# Substitutions in an antibody Fv designed against a sugar fermentation stimulation protein homolog

The target was a sugar fermentation stimulation protein homolog from Geodia barretti, or possibly one domain of it. The site consisted mainly of strands and loops, with hydrophobic side chains set among charged ones.

Target sequence: MLDGSNGRCYIETKSVTLVVDGVGLFPDAPTERGAKHMRSLDQAVAEGHRAAVVFVVQRSDAVAFAPHETADPNFCSALRHSLSCGVEVFAYNCRVSEQSIELDSPLPVRL

Starting Fv: VH: EVQLVQSGAEVKKPGSSVKVSCKASGYTFSRNDISWVRQAPGQGLEWMGVIITFFGTTNYAQKFQGRVTITADESTSTAYMELSSLRSEDTAVYYCARLDRYYGFVMDYWGQGTLVTVSS VL: NFMLTQPHSVSESPGKTVTISCTRSSGSIDKYGVQWYQQRPGSAPTTVIYENYERPSGVPDRFSGSIDSSSNSASLTISGLKTEDEADYYCQSRGRKGGYMVFGGGTKLTVL

A model of the two together, with the target as the first chain:
Amino acid sequence: MLDGSNGRCYIETKSVTLVVDGVGLFPDAPTERGAKHMRSLDQAVAEGHRAAVVFVVQRSDAVAFAPHETADPNFCSALRHSLSCGVEVFAYNCRVSEQSIELDSPLPVRL
Amino acid sequence: EVQLVQSGAEVKKPGSSVKVSCKASGYTFSRNDISWVRQAPGQGLEWMGVIITFFGTTNYAQKFQGRVTITADESTSTAYMELSSLRSEDTAVYYCARLDRYYGFVMDYWGQGTLVTVSS
Amino acid sequence: NFMLTQPHSVSESPGKTVTISCTRSSGSIDKYGVQWYQQRPGSAPTTVIYENYERPSGVPDRFSGSIDSSSNSASLTISGLKTEDEADYYCQSRGRKGGYMVFGGGTKLTVL
């Protein structure tokens, strides 16, 4: 969670390690905690704050991000609901070195 | 309705800079990004760069790296493109376009364009 | 780095079908998505196809997009040509690094 605007800005980050045909997919298994985090961001927006979820795809060869429908349809529905409420959704690939993982460039989010 | 309204035409001398504004309305400014594209007379579209409006971060085409600066002011819902060290080949119409981050980075709404003429 | 190559011009009679190609020089065209824009003289571009196949609201269904993986190309097909379809058409795709975008050189469509 980052606090970086003229008001509160709540940012949730999710690591994405599964990449299939260049598409980063989250989650790799069902996640009730992931859906709970989305509802917390919904609450933040309802309270007049800014909120975002950032999917950090830990593969430099990723060309897009999508929620993993078959792994967790409930998370995917929660993500789409959060978007409709005003939660911002971002994805980034990374530059990965032996010392660090750094955000490289934005990826399109396929919802 | 979504609108992008750009500042008016400019005439500039070689070696100077130009700053074009793009005022967005009809949507929440941080919801989508702003891309800049230019078109020299009789030529095709040339992508210049993008600002991620929520974070204020930028990516520039290699050709313009070092000469272009894209900024945004969230409080006024306005993006800016500044191009420095102008040359005659920079004479072009400059467009801002809303970049839809969810549909393949399509540029779904375009400003009216701003003609920048660089002449001695 | 990559290029998108389009024919410089195409022409066809009203009521006929035209196809405008867009060939990608490196990287698989089907992974990065292709947008198509129409530009009439003196006007800003407008979207006719996005994400390879999708039409924005208000674009007639006689506009369609397709991908040919074997030639690494995309195509815009316009059937039932009308004189108002006379315009420049640009394909656009992105590179591996998500902020990098490339337009094709453009195709002038003349409706004779």

All structures and binding outcomes were computed, not measured. Residues are numbered sequentially along each chain, without an antibody numbering scheme. Each step modified the baseline, meaning the best design up to that point.

## Step 1: heavy-chain F55I and light-chain G98S

Heavy-chain Phe55 rested against target Phe90, and light-chain Gly98 formed a backbone hydrogen bond to target Ser105. Together, the substitutions were predicted to be highly detrimental to binding and were discarded. The variant could not be placed reliably on the target, so contacts offered no explanation.

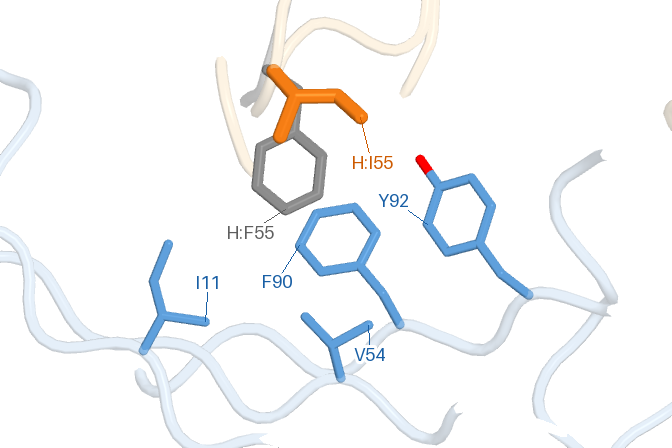
Heavy-chain F55I overlaid on the baseline pose, with the old side chain gray, the new one orange, and target Ile11, Val54, Phe90 and Tyr92 blue. Dashes in these pictures mark polar contacts in a single prediction; the text follows the consensus of the predictions, so the two can differ.

## Step 2: heavy-chain F54M and R101E

Heavy-chain Phe54 touched target Cys9, Arg50, Ala52, Glu88 and Phe90. Heavy-chain Arg101 formed a salt bridge with target Glu88, touched Phe90 and paired backbones with Val109. Predicted affinity fell sharply, and the baseline stood. No reliable pose emerged. Reversing the charge beside target Glu88 plausibly caused repulsion, although R101E was not tested alone.

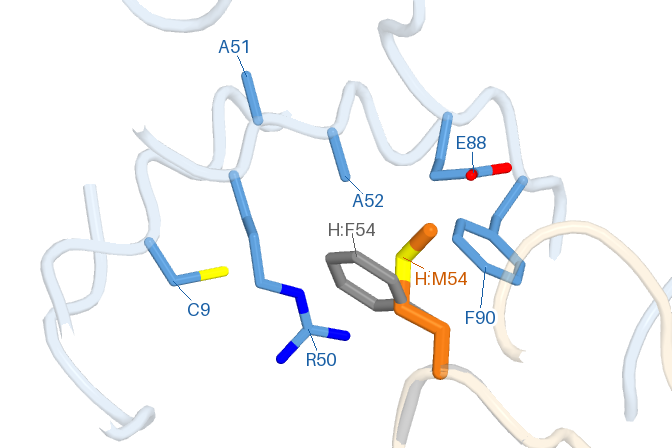
Heavy-chain F54M overlaid on the baseline pose, near target Cys9, Arg50, Glu88 and Phe90.

## Step 3: heavy-chain F105L

Heavy-chain Phe105 lay against target Pro106, Leu107 and Pro108. The variant outperformed the baseline in predicted binding and replaced it. Leucine kept those contacts, suggesting that a smaller aliphatic side chain fitted this nonpolar stretch better. Heavy-chain Ser30, Ile52 and Phe54 gained contacts with target Arg50, Tyr92 and Ile11, respectively, while heavy-chain Arg31 lost hydrogen bonds to the target backbone.

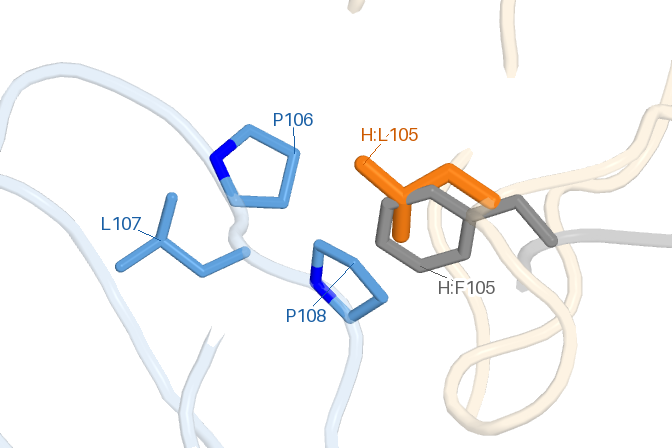
Heavy-chain F105L with target Pro106, Leu107 and Pro108.

## Step 4: heavy-chain R31G

Heavy-chain Arg31 packed against target Glu88 and formed a salt bridge with it. R31G was predicted to benefit binding and was carried forward. Glycine only grazed target Arg50, Glu88 and Phe90. Removing a positive charge near target Arg50 may have outweighed the lost salt bridge.

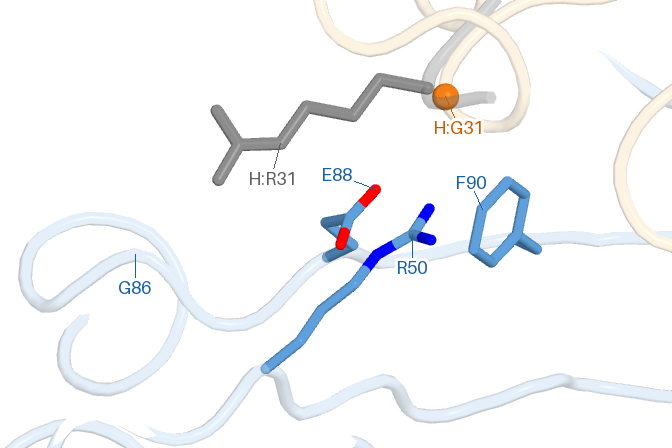
Heavy-chain R31G with target Arg50, Glu88 and Phe90.

## Step 5: heavy-chain I52R

Heavy-chain Ile52 contacted target Tyr92, Ser105 and Pro106. Computed affinity dropped steeply, so isoleucine stayed. Arginine still touched target Tyr92 and hydrogen-bonded to the Asp104 backbone, but heavy-chain Asn59 lost its own bond to that backbone. The exchange probably could not repay the packing lost on target Ser105 and Pro106.

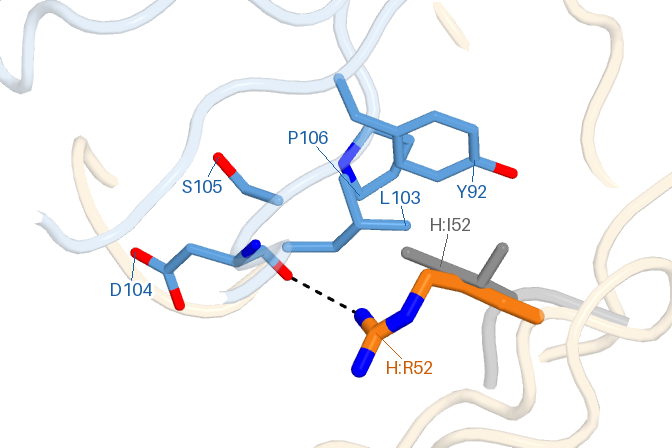
Heavy-chain I52R with target Tyr92, Asp104, Ser105 and Pro106.

## Step 6: heavy-chain L105Y

Heavy-chain Leu105 covered target Pro106, Leu107 and Pro108. The variant fell far short of the baseline in predicted binding and was dropped. Tyrosine reached the same residues, but heavy-chain Ile52 lost contact with target Ser105, suggesting that the larger ring disturbed nearby packing.

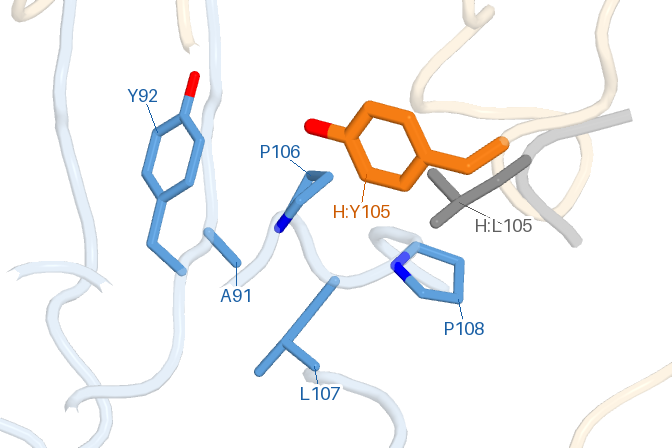
Heavy-chain L105Y with target Tyr92, Pro106, Leu107 and Pro108.

## Step 7: heavy-chain Y102L

Heavy-chain Tyr102 packed against target Leu83, Val109 and Leu111. Y102L was predicted to impair binding and was not kept. Leucine touched only target Val109, apparently lacking the reach to span this hydrophobic patch.

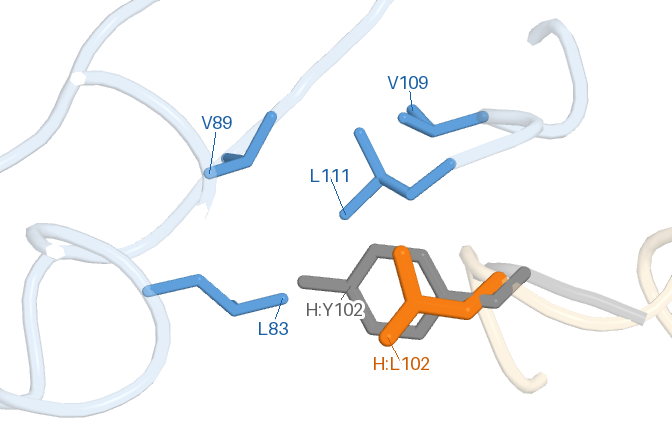
Heavy-chain Y102L with target Leu83, Val89, Val109 and Leu111.

## Step 8: heavy-chain Y102F and L105Y

Heavy-chain Tyr102 occupied that same patch, and heavy-chain Leu105 lay along target Pro106 to Pro108. Predicted affinity went down, leaving the baseline unchanged. Phenylalanine held the patch and added target Val89, while tyrosine kept leucine's partners. Heavy-chain Ile52 again lost target Ser105. The decline was milder than with L105Y alone, so Y102F may have partly compensated.

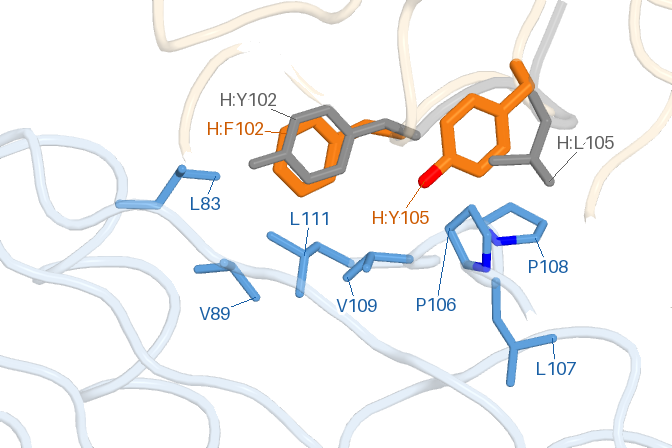
Heavy-chain Y102F and L105Y with target Leu83, Val89, Pro106 to Val109, and Leu111.

## Step 9: light-chain G98H

In this baseline, light-chain Gly98 made a backbone hydrogen bond to target Asp104. The variant roughly matched the baseline in predicted binding and was not adopted. Histidine preserved that bond and also bonded to Asp104 through its side chain, a gain perhaps cancelled by the cost of displacing water.

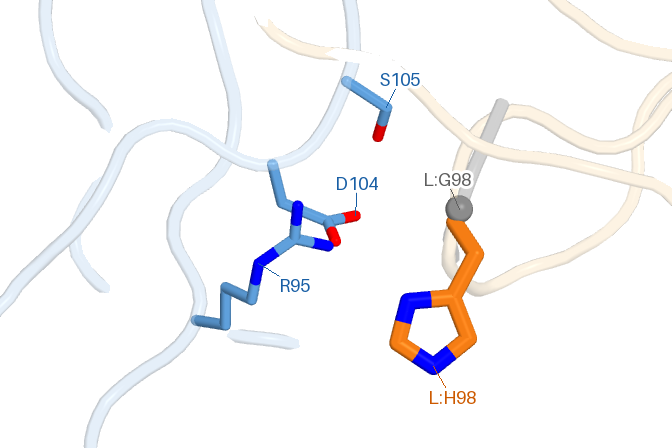
Light-chain G98H with target Arg95, Asp104 and Ser105.

## Step 10: heavy-chain G31R and G104P

Heavy-chain Gly31 lightly brushed target Arg50, Glu88 and Phe90, while heavy-chain Gly104 just reached target Pro108. The pair was predicted to be strongly detrimental to binding and was rejected. Arginine restored the salt bridge to target Glu88 but sat near the like-charged Arg50. Proline packed along target Pro106 to Pro108. Heavy-chain Ile52 lost target Ser105 and Pro106, and heavy-chain Arg101 lost its backbone bond to target Val109. Repulsion, a constrained loop or both could have been responsible.

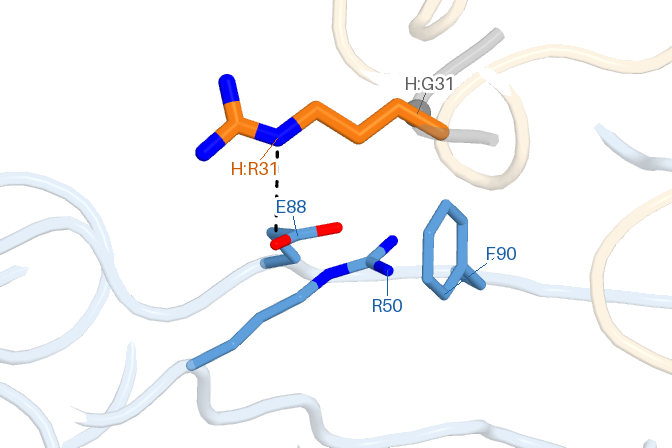
Heavy-chain G31R with target Arg50, Glu88 and Phe90.

## Step 11: heavy-chain I52Y and G104E

Heavy-chain Ile52 met target Tyr92, Ser105 and Pro106, and heavy-chain Gly104 skimmed target Pro108. Modelled affinity was sharply lower, and neither substitution was retained. Glutamate packed against target Pro108 and formed a salt bridge with Arg110. However, the new tyrosine missed target Tyr92, and heavy-chain Leu105 lost target Leu107. Added bulk at either position may have spoiled the fit.

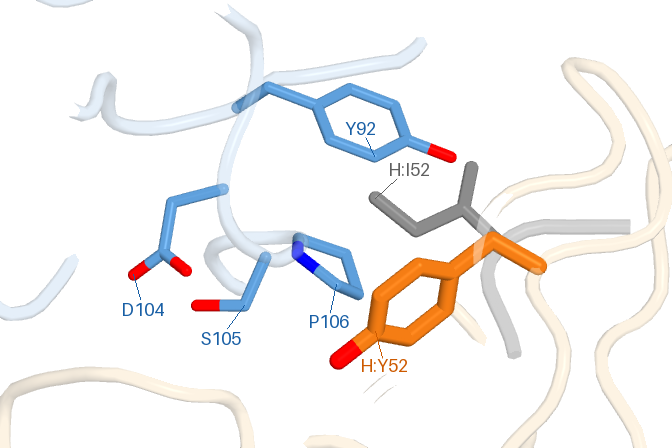
Heavy-chain I52Y with target Tyr92, Asp104, Ser105 and Pro106.

## Step 12: heavy-chain D33W

Heavy-chain Asp33 made marginal contact with target Tyr92 and Pro106. The variant greatly underperformed the baseline in predicted binding and was set aside. Tryptophan lay against target Pro106, but heavy-chain Ile52, Phe55 and Asn59 lost contacts along target Leu103 to Ser105, consistent with crowding by the large ring.

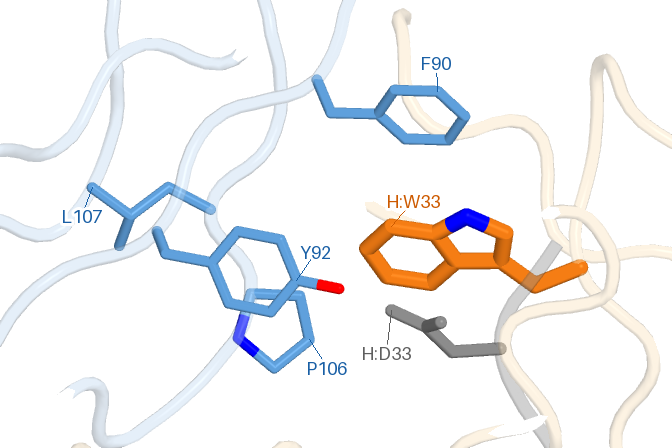
Heavy-chain D33W with target Phe90, Tyr92, Pro106 and Leu107.

## Step 13: heavy-chain F54M and light-chain G99R

Heavy-chain Phe54 touched target Ile11, Arg50 and Phe90, and light-chain Gly99 made a backbone hydrogen bond to target Ser105. The pair was predicted to improve binding, and both entered the baseline. Methionine kept only target Phe90, and arginine found no stable partner. The benefit may have been indirect: heavy-chain Asp33 gained a hydrogen bond to target Tyr92, and both it and heavy-chain Val50 settled against target Pro106. Neither substitution could be credited alone.

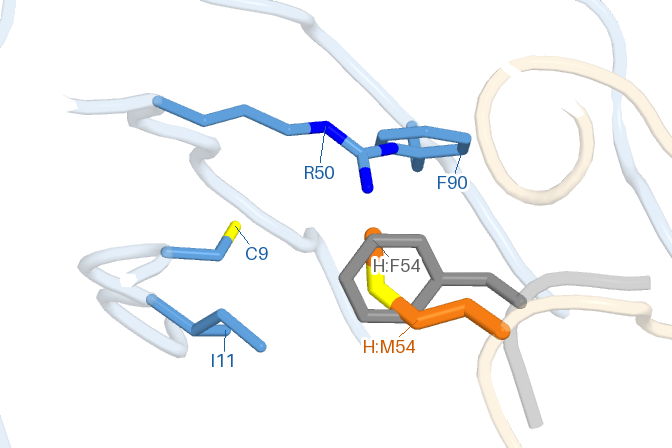
Heavy-chain F54M with target Cys9, Ile11, Arg50 and Phe90.

## Step 14: heavy-chain L105T

Heavy-chain Leu105 still contacted target Pro106, Leu107 and Pro108. Predicted affinity declined, and leucine was retained. Threonine made no persistent contact, and heavy-chain Val50 and Ile52 lost target Pro106. It was probably too short and polar for this surface.

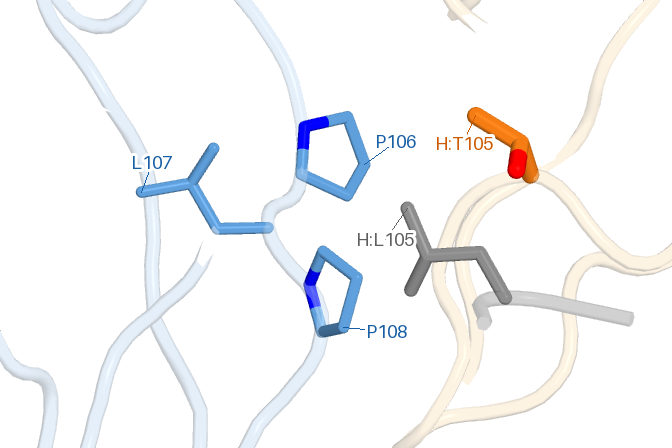
Heavy-chain L105T with target Pro106, Leu107 and Pro108.

## Step 15: heavy-chain L105W

Tryptophan replaced heavy-chain Leu105, which spanned target Pro106 to Pro108. The variant trailed far behind the baseline in predicted binding and was discarded. Tryptophan contacted target Ser105 and Pro106, hydrogen-bonding to the latter's backbone, but missed Leu107 and Pro108. Heavy-chain Asp33, Val50 and Ile52 also lost packing, suggesting excessive bulk.

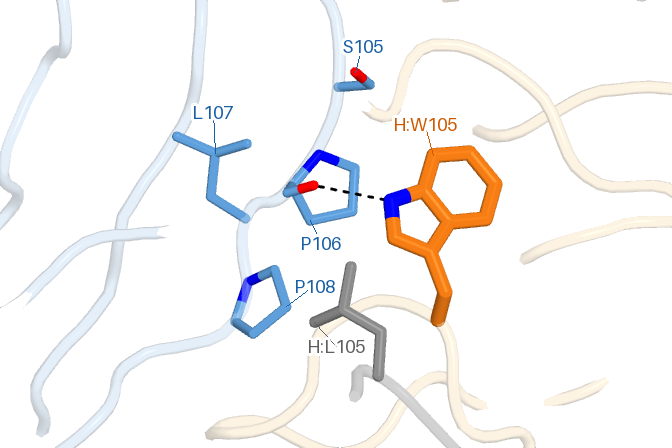
Heavy-chain L105W with target Ser105 to Pro108.

## The best design

The best design carried heavy-chain R31G, F54M and F105L with light-chain G99R. It was predicted to bind far better than the starting Fv, and its interface was modelled with confidence.

Final Fv: VH: EVQLVQSGAEVKKPGSSVKVSCKASGYTFSGNDISWVRQAPGQGLEWMGVIITMFGTTNYAQKFQGRVTITADESTSTAYMELSSLRSEDTAVYYCARLDRYYGLVMDYWGQGTLVTVSS VL: NFMLTQPHSVSESPGKTVTISCTRSSGSIDKYGVQWYQQRPGSAPTTVIYENYERPSGVPDRFSGSIDSSSNSASLTISGLKTEDEADYYCQSRGRKGRYMVFGGGTKLTVL

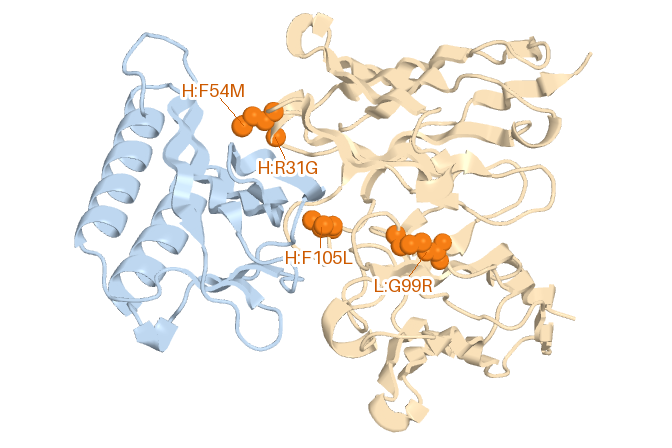
The whole final complex, with the target pale blue, the binder pale orange and side chains that differ from the start as orange spheres.

## What the predictions favored

The predictions favored close packing on target Tyr92 and Leu103 to Pro108 by medium-sized aliphatic side chains. At heavy-chain position 105, leucine surpassed threonine and every aromatic residue tried. Isoleucine was preferred at heavy-chain position 52, supported by the small heavy-chain Asp33 bonded to target Tyr92.

They also favored an aromatic ring at heavy-chain position 102, facing target Val109, and glycine over arginine at heavy-chain position 31, near target Arg50. Heavy-chain Arg101, paired with target Glu88, and heavy-chain Gly104 appeared worth preserving, though both were changed only in combination. Heavy-chain Met54 and light-chain Arg99 were favored only as a pair.

The changes to avoid were those that crowded or loosened the packing around target Pro106. New hydrogen bonds and salt bridges did not rescue predicted binding when that packing was lost.